A binder for this site has to cover nonpolar and aromatic groups scattered among arginines, lysines and small polar side chains, while replacing the hydrogen bonds those polar groups make with water. The target is a 2'-5' RNA ligase family protein from Nitrososphaerota.

Target sequence: MFSIWVEPATKDAKYLLQIICNLGKKYHSNTFNPHITMYSGIRSVSDAKLAIQNCKDMRKFTVMATDLTFSDNLWKTVFVNVEKNQRLKQIHTTVKKNIRQSTKYRFNPHISLIYKKMGDSKKQEIIDGLKIKQKFTFDKISVITSSRNVEKWEVIDRVVLK

Starting design, an 87-residue minibinder: NRYMRRYRRLARRLVALVGNPDLEALLRRVEAMSDADEFIDEAIKNMVKTEQIAIRSGSPEALRLFRQMADAIEELLTEEDPDFFNQ

Structure prediction before any mutation:
Amino acid sequence: MFSIWVEPATKDAKYLLQIICNLGKKYHSNTFNPHITMYSGIRSVSDAKLAIQNCKDMRKFTVMATDLTFSDNLWKTVFVNVEKNQRLKQIHTTVKKNIRQSTKYRFNPHISLIYKKMGDSKKQEIIDGLKIKQKFTFDKISVITSSRNVEKWEVIDRVVLK
Amino acid sequence: NRYMRRYRRLARRLVALVGNPDLEALLRRVEAMSDADEFIDEAIKNMVKTEQIAIRSGSPEALRLFRQMADAIEELLTEEDPDFFNQ
């Protein structure tokens, strides 16, 4: 199965990756590239590749963080909520239109910082110890092999937005 | 598990239709697996190759079988991790 991500520009990717790596070291979780998921559960790699090619003429864009929160969902352990802007909606809609076989994915854009089962007090401790800037530039759209094993996540294809 | 049995049945039909050694090897491995997590990982690992074989066969039935196999894995994954698609 495949996911389609948008990814931050290099400077913002390094900023987020430092947080992800620091948390991964402290709480013994896998590190991963910072991203916002646009669609997931994609079965066809050819559909996924075509979908990101149909976004290639879009421009890089700004994403605004709204808050830092946690949940009981492993895939949203501690995460940054973002404003659902028109470019995020446009990419999601364009990608979904190119995927012939619908998935169970529910579009709710966010930036995850850690994937680890832990108690709510530890998740709140993480939040209380973090300060996250609000403004991020996103300039990449990628096809990812998705699995329940984060260390096996692999970039299959990528377009860079100008 | 009903989704593992469905996947195996669809894979047998695809092997019979296309006759590919890599699909035969995949079928042998998943027929031997009783653990749902190992089953999901094996099926996902081979999803690119299975699609490519189905496309190259030129058979619309092979593509339908591939899509139904992928549906079975989606259902199995949803049972094992109900929140996976809320990421």
């Amino acid at each position: 199965m495949f996911s389609i991500w948008v990814e931050p520009a290099t400077k913002d990717a390094k900023y987020l990756l430092q947080i992800i790596c620091n948390l991964g070291k402290k709480y013994h979780s896998n590190t991963f590239n910072p991203h916002i998921t646009m669609y997931s559960g994609i079965r066809s790699v050819s559909d996924a590749k075509l979908a990101i090619q149909n976004c290639k003429d879009m421009r890089k864009f700004t994403v605004m963080a709204t808050d830092l929160t946690f949940s009981d969902n492993l895939w949203k352990t501690v995460f940054v909520n973002v404003e659902k802007n028109q470019r995020l909606k446009q990419i999601h809609t364009t990608v979904k239109k190119n995927i012939r076989q619908s998935t169970k994915y529910r579009f709710n854009p966010h930036i995850s910082l850690i994937y680890k089962k832990m108690g709510d007090s530890k998740k709140q401790e993480i939040i209380d110890g973090l300060k996250i800037k609000q403004k991020f530039t996103f300039d990449k759209i990628s096809v990812i092999t998705s699995s329940r094993n984060v260390e096996k996540w692999e970039v299959i294809d990528r377009v860079v937005l100008k | 598990n009903r989704y593992m049995r469905r996947y195996r049945r669809l894979a047998r039909r695809l092997v019979a239709l296309v006759g590919n050694p890599d699909l035969e090897a995949l079928l042998r491995r998943v027929e031997a697996m009783s653990d749902a997590d190992e089953f999901i990982d094996e099926a996902i690992k081979n999803m690119v190759k299975t699609e490519q074989i189905a496309i190259r066969s030129g058979s619309p039935e092979a593509l339908r079988l591939f899509r139904q196999m992928a549906d079975a894995i989606e259902e199995l994954l949803t049972e094992e991790d109900p929140d996976f698609f809320n990421q």

All structures and outcomes here are computed predictions, not measurements, and real binding may differ. Each round edits the working design, the best variant so far. Residues belong to the binder unless marked as the target's.

## Round 1

R67T+D71T+D81N+Q87T ranks far worse than the start, which is kept. Originally, R67 and D71 in helix 4 hydrogen-bond to target Q101, D71 forms a salt bridge with target R43, and loop residues D81 and Q87 meet target W75. The variant cannot be placed reliably, and no single edit can be blamed.

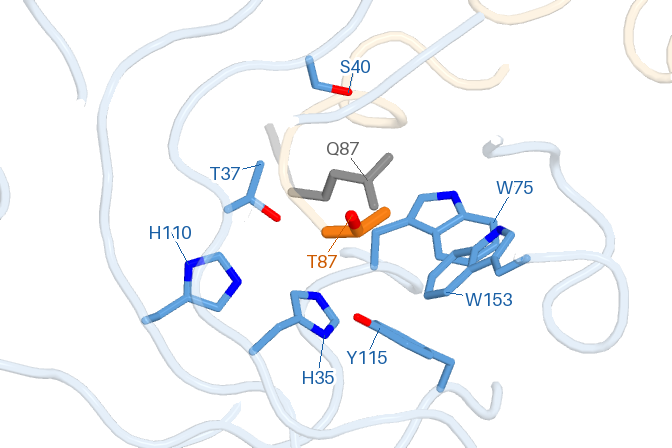
Q87T near target T37, W75 and W153, with the old side chain gray, the new one orange and target residues blue. Dashes in these pictures mark polar contacts in a single prediction; the text goes by what most predictions agree on, which may be fewer bonds.

## Round 2

E74R ranks better and becomes the working design. In helix 4, E74 lies against target M1 and K104 and pairs with target R43. The arginine rests on target M1 and R43, bringing like charges together. New packing elsewhere, including L77 on target M1 and Q87 on target W153, may compensate, but the contacts do not clearly explain the gain.

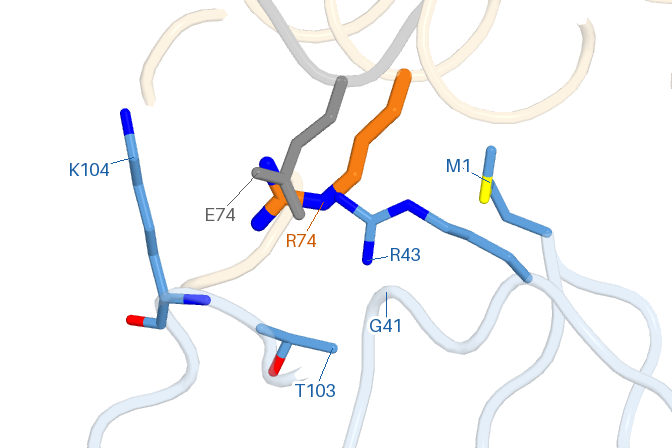
E74R beside target M1, R43 and K104.

## Round 3

I55K+R67E+F84I+F85D is predicted to be severely damaging and is dropped. Beforehand, I55 grazes target S46 and R67 meets target Q101, while in the loop F84 covers target W75 and S146 to R148, and F85 covers target M1 and G41. Losing both rings may strip away useful packing, though no dependable complex is available to show it.

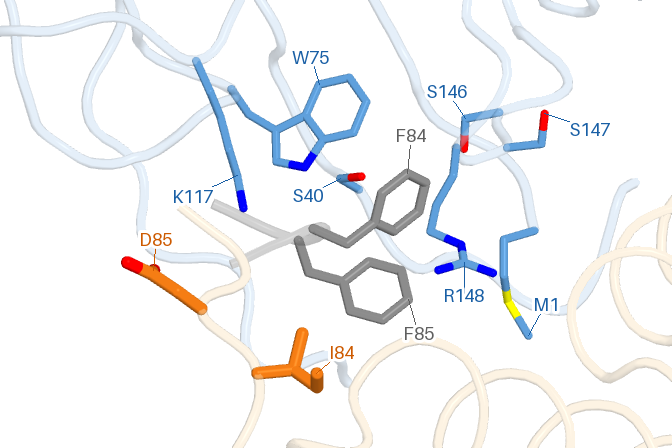
F84I+F85D, overlaid on the earlier design's pose, near target M1, W75 and R148.

## Round 4

E51N+F66S+L77F+D83I is far inferior by the score. E51 in helix 3 had hydrogen-bonded to target S44, S46 and the V45 backbone, which a shorter, neutral asparagine may do poorly. However, F66 had brushed target R43, L77 had met target M1 and D83 target N73. With the new arrangement uncertain, the cause stays open.

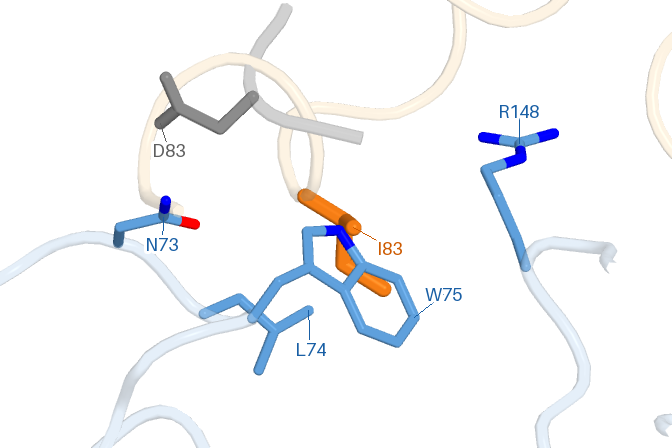
D83I, overlaid on the earlier design's pose, near target N73 and W75.

## Round 5

D41E is predicted to be harmless, but brings no gain and is not kept. D41 in helix 3 forms a salt bridge with target K152, whereas the longer glutamate only skims target N149 and K152. That bridge therefore seems dispensable.

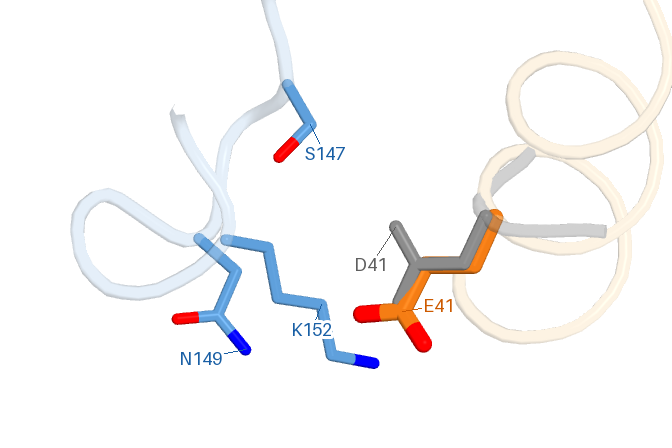
D41E with target S147, N149 and K152.

## Round 6

D71E ranks worse, so aspartate stays. Both acids pair with target R43, but only aspartate also packs against it. The extra methylene probably suits the spacing between helix 4 and this arginine less well.

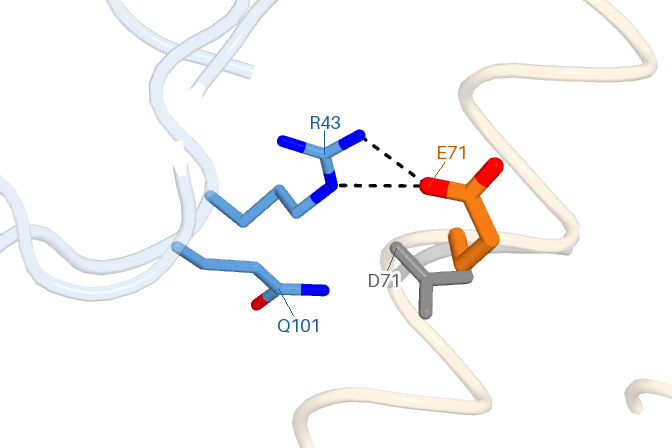
D71E with target R43 and Q101.

## Round 7

R67E ranks about the same and is not carried forward. R67 leans on target Q101 near the positive target R100, and glutamate hardly reaches either. Relief of repulsion may offset lost packing, or the position may simply matter little.

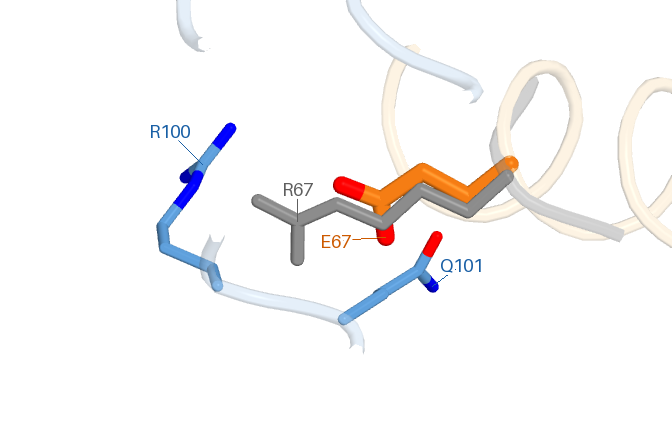
R67E with target R100 and Q101.

## Round 8

D41I+E51D+R67L+L77F ranks far worse, with no trustworthy placement on the target. It removes the acid facing target K152, shortens the hydrogen-bonding side chain at target S44 to S46, and alters residues touching target Q101 and M1. As in round 4, L77F accompanies a change at E51, so their effects cannot be separated.

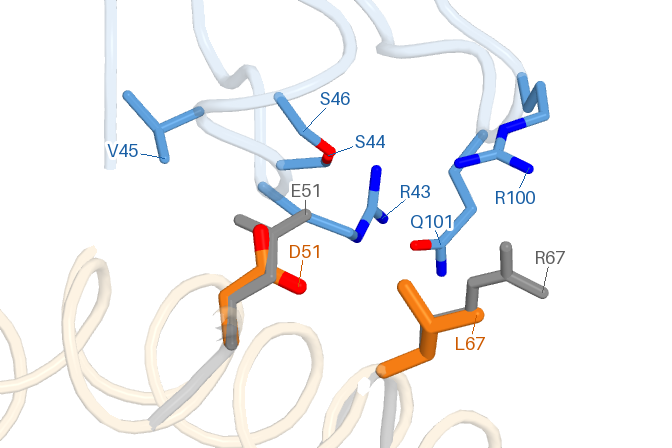
E51D+R67L, overlaid on the earlier design's pose, near target S44, S46, R100 and Q101.

## Round 9

D41K is predicted to be very harmful and is rejected. The salt-bridge partner of target K152 becomes a lysine itself, and the complex is no longer modelled with confidence. Since glutamate gave up that bridge without penalty, charge repulsion is the likelier explanation.

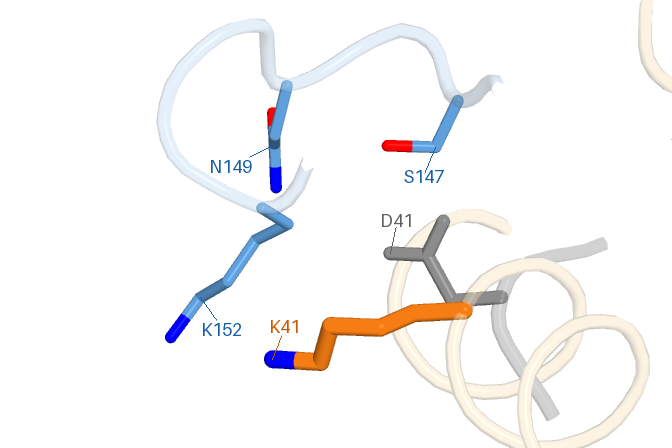
D41K with target S147, N149 and K152.

## Round 10

D41E+V48A+R74E+N86Q is superior by the score and becomes the working design. E41 exchanges the bridge to target K152 for a hydrogen bond to target S147. A48 in helix 3 keeps target V45 but loses target F2, while Q86, like the asparagine before it, only brushes target N73 and K76.

The restored E74 replaces repulsion from target R43 with a salt bridge and hydrogen-bonds to the backbone of target K104. That chemistry looks favorable, yet the opposite edit helped in round 2, so the credit belongs to the combination.

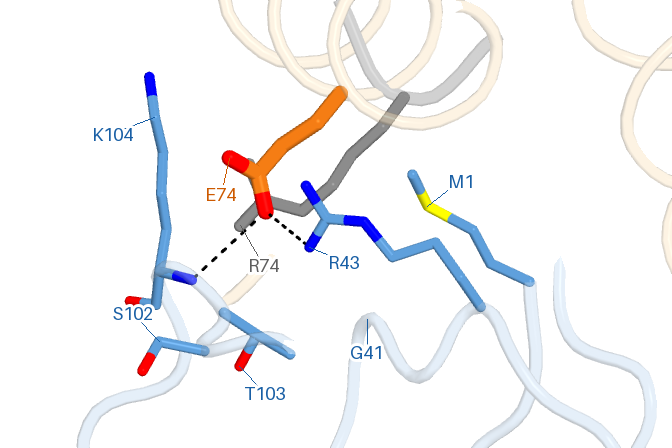
R74E among target M1, R43 and K104.

## Round 11

F84Q ranks far worse, and phenylalanine stays. Its ring sits against target W75, S147 and R148, all of which glutamine scarcely touches. This isolated edit suggests that the patch needs a broad nonpolar face to meet the target's indole ring and arginine side chain.

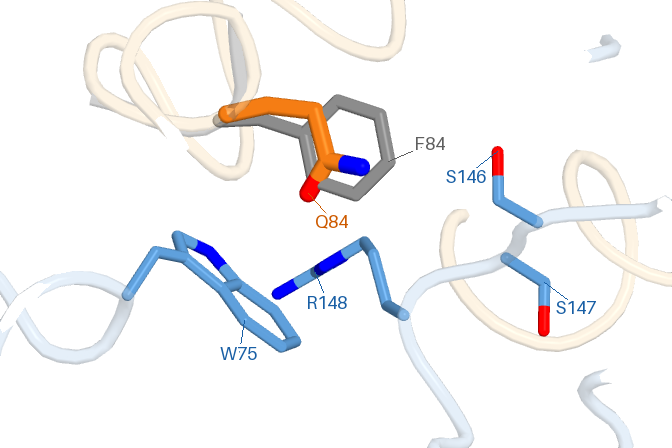
F84Q with target W75, S147 and R148.

## Round 12

M47W is inferior by the score and is discarded. In helix 3, methionine contacts target M1 and R43. Tryptophan keeps both, reaches target F2 and hydrogen-bonds to the backbone of target R43. However, A48 loses target V45 and E51 loses its bond to target S46, so the bulky ring may unseat its neighbours.

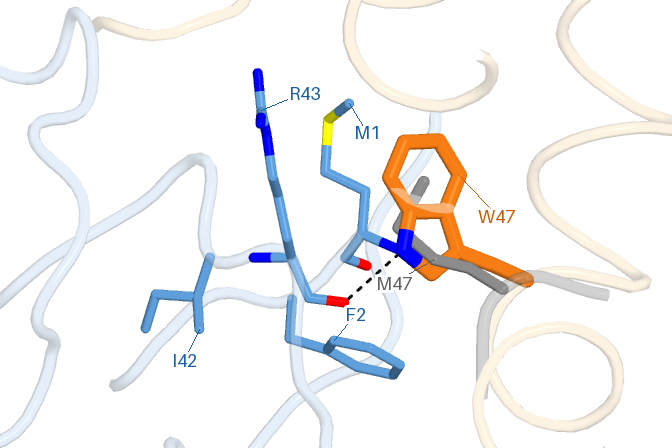
M47W with target M1, F2 and R43.

## Round 13

F84W is predicted to be tolerated, with no advantage, and is not adopted. Tryptophan retains the packing on target W75, S147 and R148 and extends to target S146 and W153. Set beside the glutamine result, this suggests that an aromatic ring matters and that phenylalanine is already large enough.

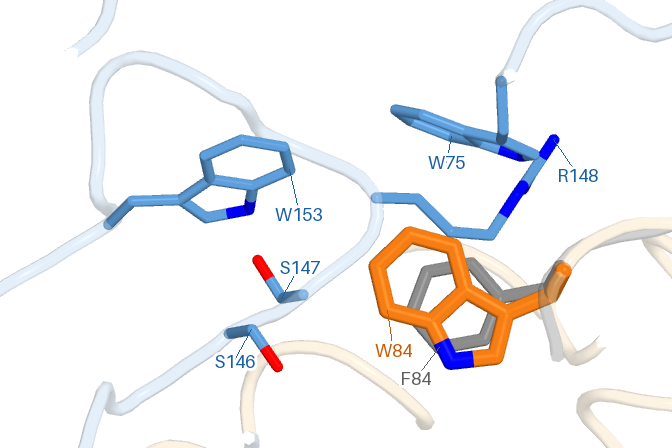
F84W with target W75, R148 and W153.

## Round 14

I55W ranks worse and is left behind. I55 in helix 3 lies just within reach of target S46, while tryptophan finds no lasting contact. E51 again loses its hydrogen bond to target S46, which may account for the decline.

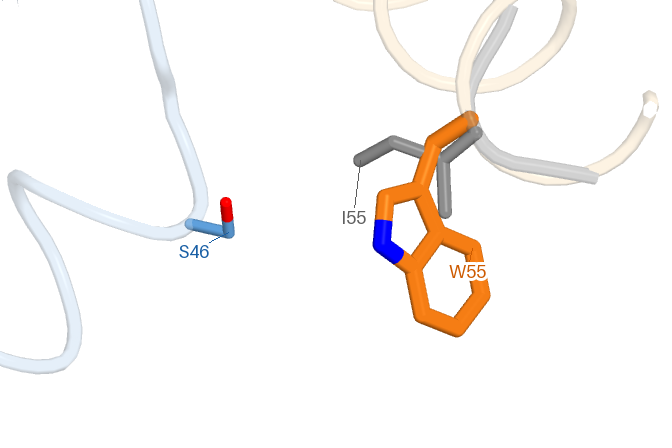
I55W near target S46.

## Round 15

E80I is predicted to be advantageous and enters the working design. At the end of helix 4, glutamate has no stable partner, whereas isoleucine packs against target R148, plausibly along its hydrocarbon stem. M47 and A48 also gain target F2, and E51 gains a bond to the backbone of target S46, so part of the benefit may be indirect.

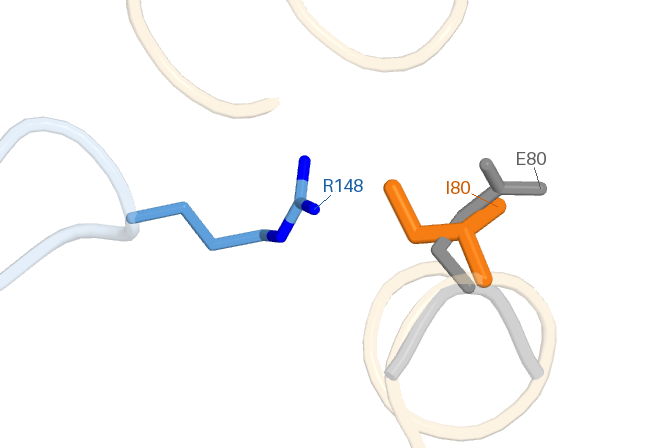
E80I near target R148.

## Round 16

I44Y+E51T+Q52H+F84G is far inferior by the score and yields no credible binding mode. Previously, I44 rests on target S147, Q52 grazes target V45, E51 bonds to target S44 through S46, and F84 covers target W75, S147 and R148. Round 11 makes the missing ring a suspect, but the other edits may contribute.

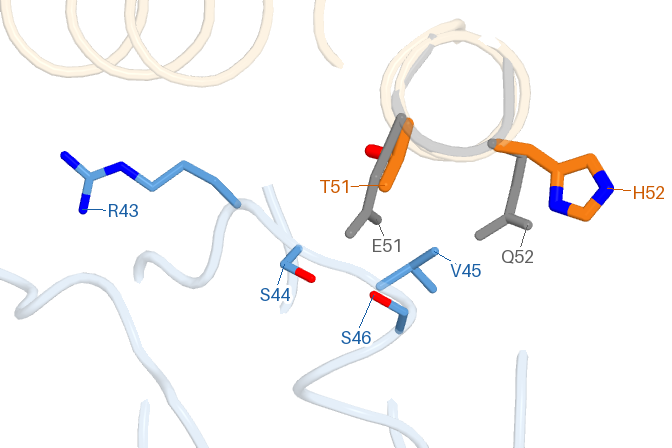
E51T+Q52H, overlaid on the earlier design's pose, near target S44, V45 and S46.

## Round 17

F85P ranks about level with the working design, which stands. Phenylalanine lies on target M1, G41 and K104, while proline makes only glancing contact with target S40, K104 and Y105. I44 newly meets target M1 and may compensate. This ring appears far more replaceable than that of F84.

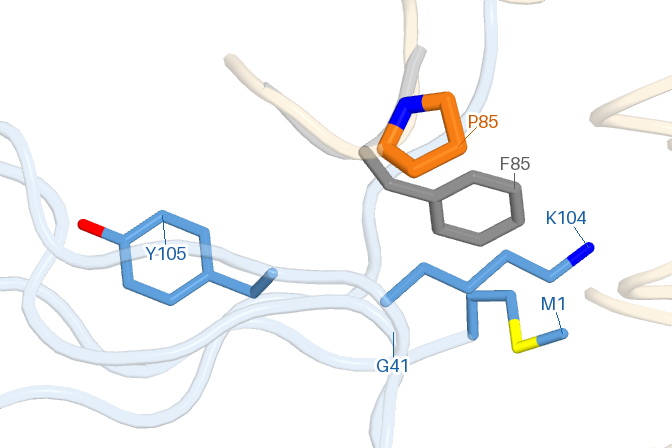
F85P with target M1, G41, K104 and Y105.

## The final design and what the target favors

The best design is the one from round 15. It carries D41E+V48A+E80I+N86Q relative to the start and ranks far better.

Final sequence: NRYMRRYRRLARRLVALVGNPDLEALLRRVEAMSDADEFIEEAIKNMAKTEQIAIRSGSPEALRLFRQMADAIEELLTEIDPDFFQQ

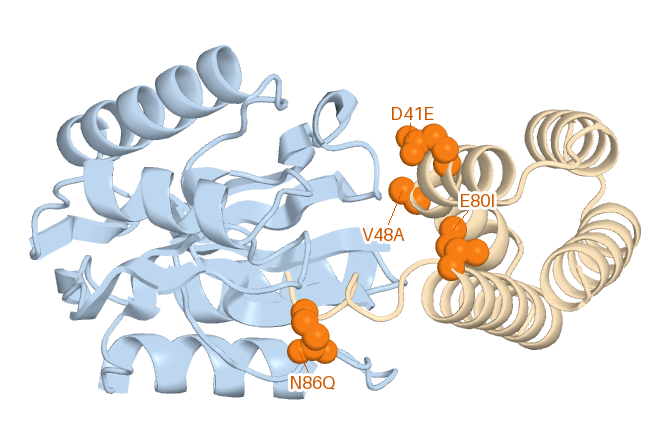
The final complex, with the target pale blue, the binder pale orange and side chains that differ from the start as orange spheres.

The predictions favor an aromatic residue at binder position 84, against target W75 and R148, with a nonpolar side chain such as isoleucine at 80. They also favor acids facing the target's basic groups, notably the short aspartate at 71 beside target R43 and either acid at 41. In the final model, D37 and D81 pair with target R148 and E74 with target R43, although position 74 also accepts arginine.

Along helix 3, the favored arrangement has methionine at 47 on target M1, F2 and R43, and glutamate at 51 hydrogen-bonding to target S44 through S46, though E51 is never edited alone. Positions 67 and 85 appear more permissive. The predictions argue against lysine at 41, a longer acid at 71, a polar replacement for the ring at 84, and tryptophan at 47 or 55.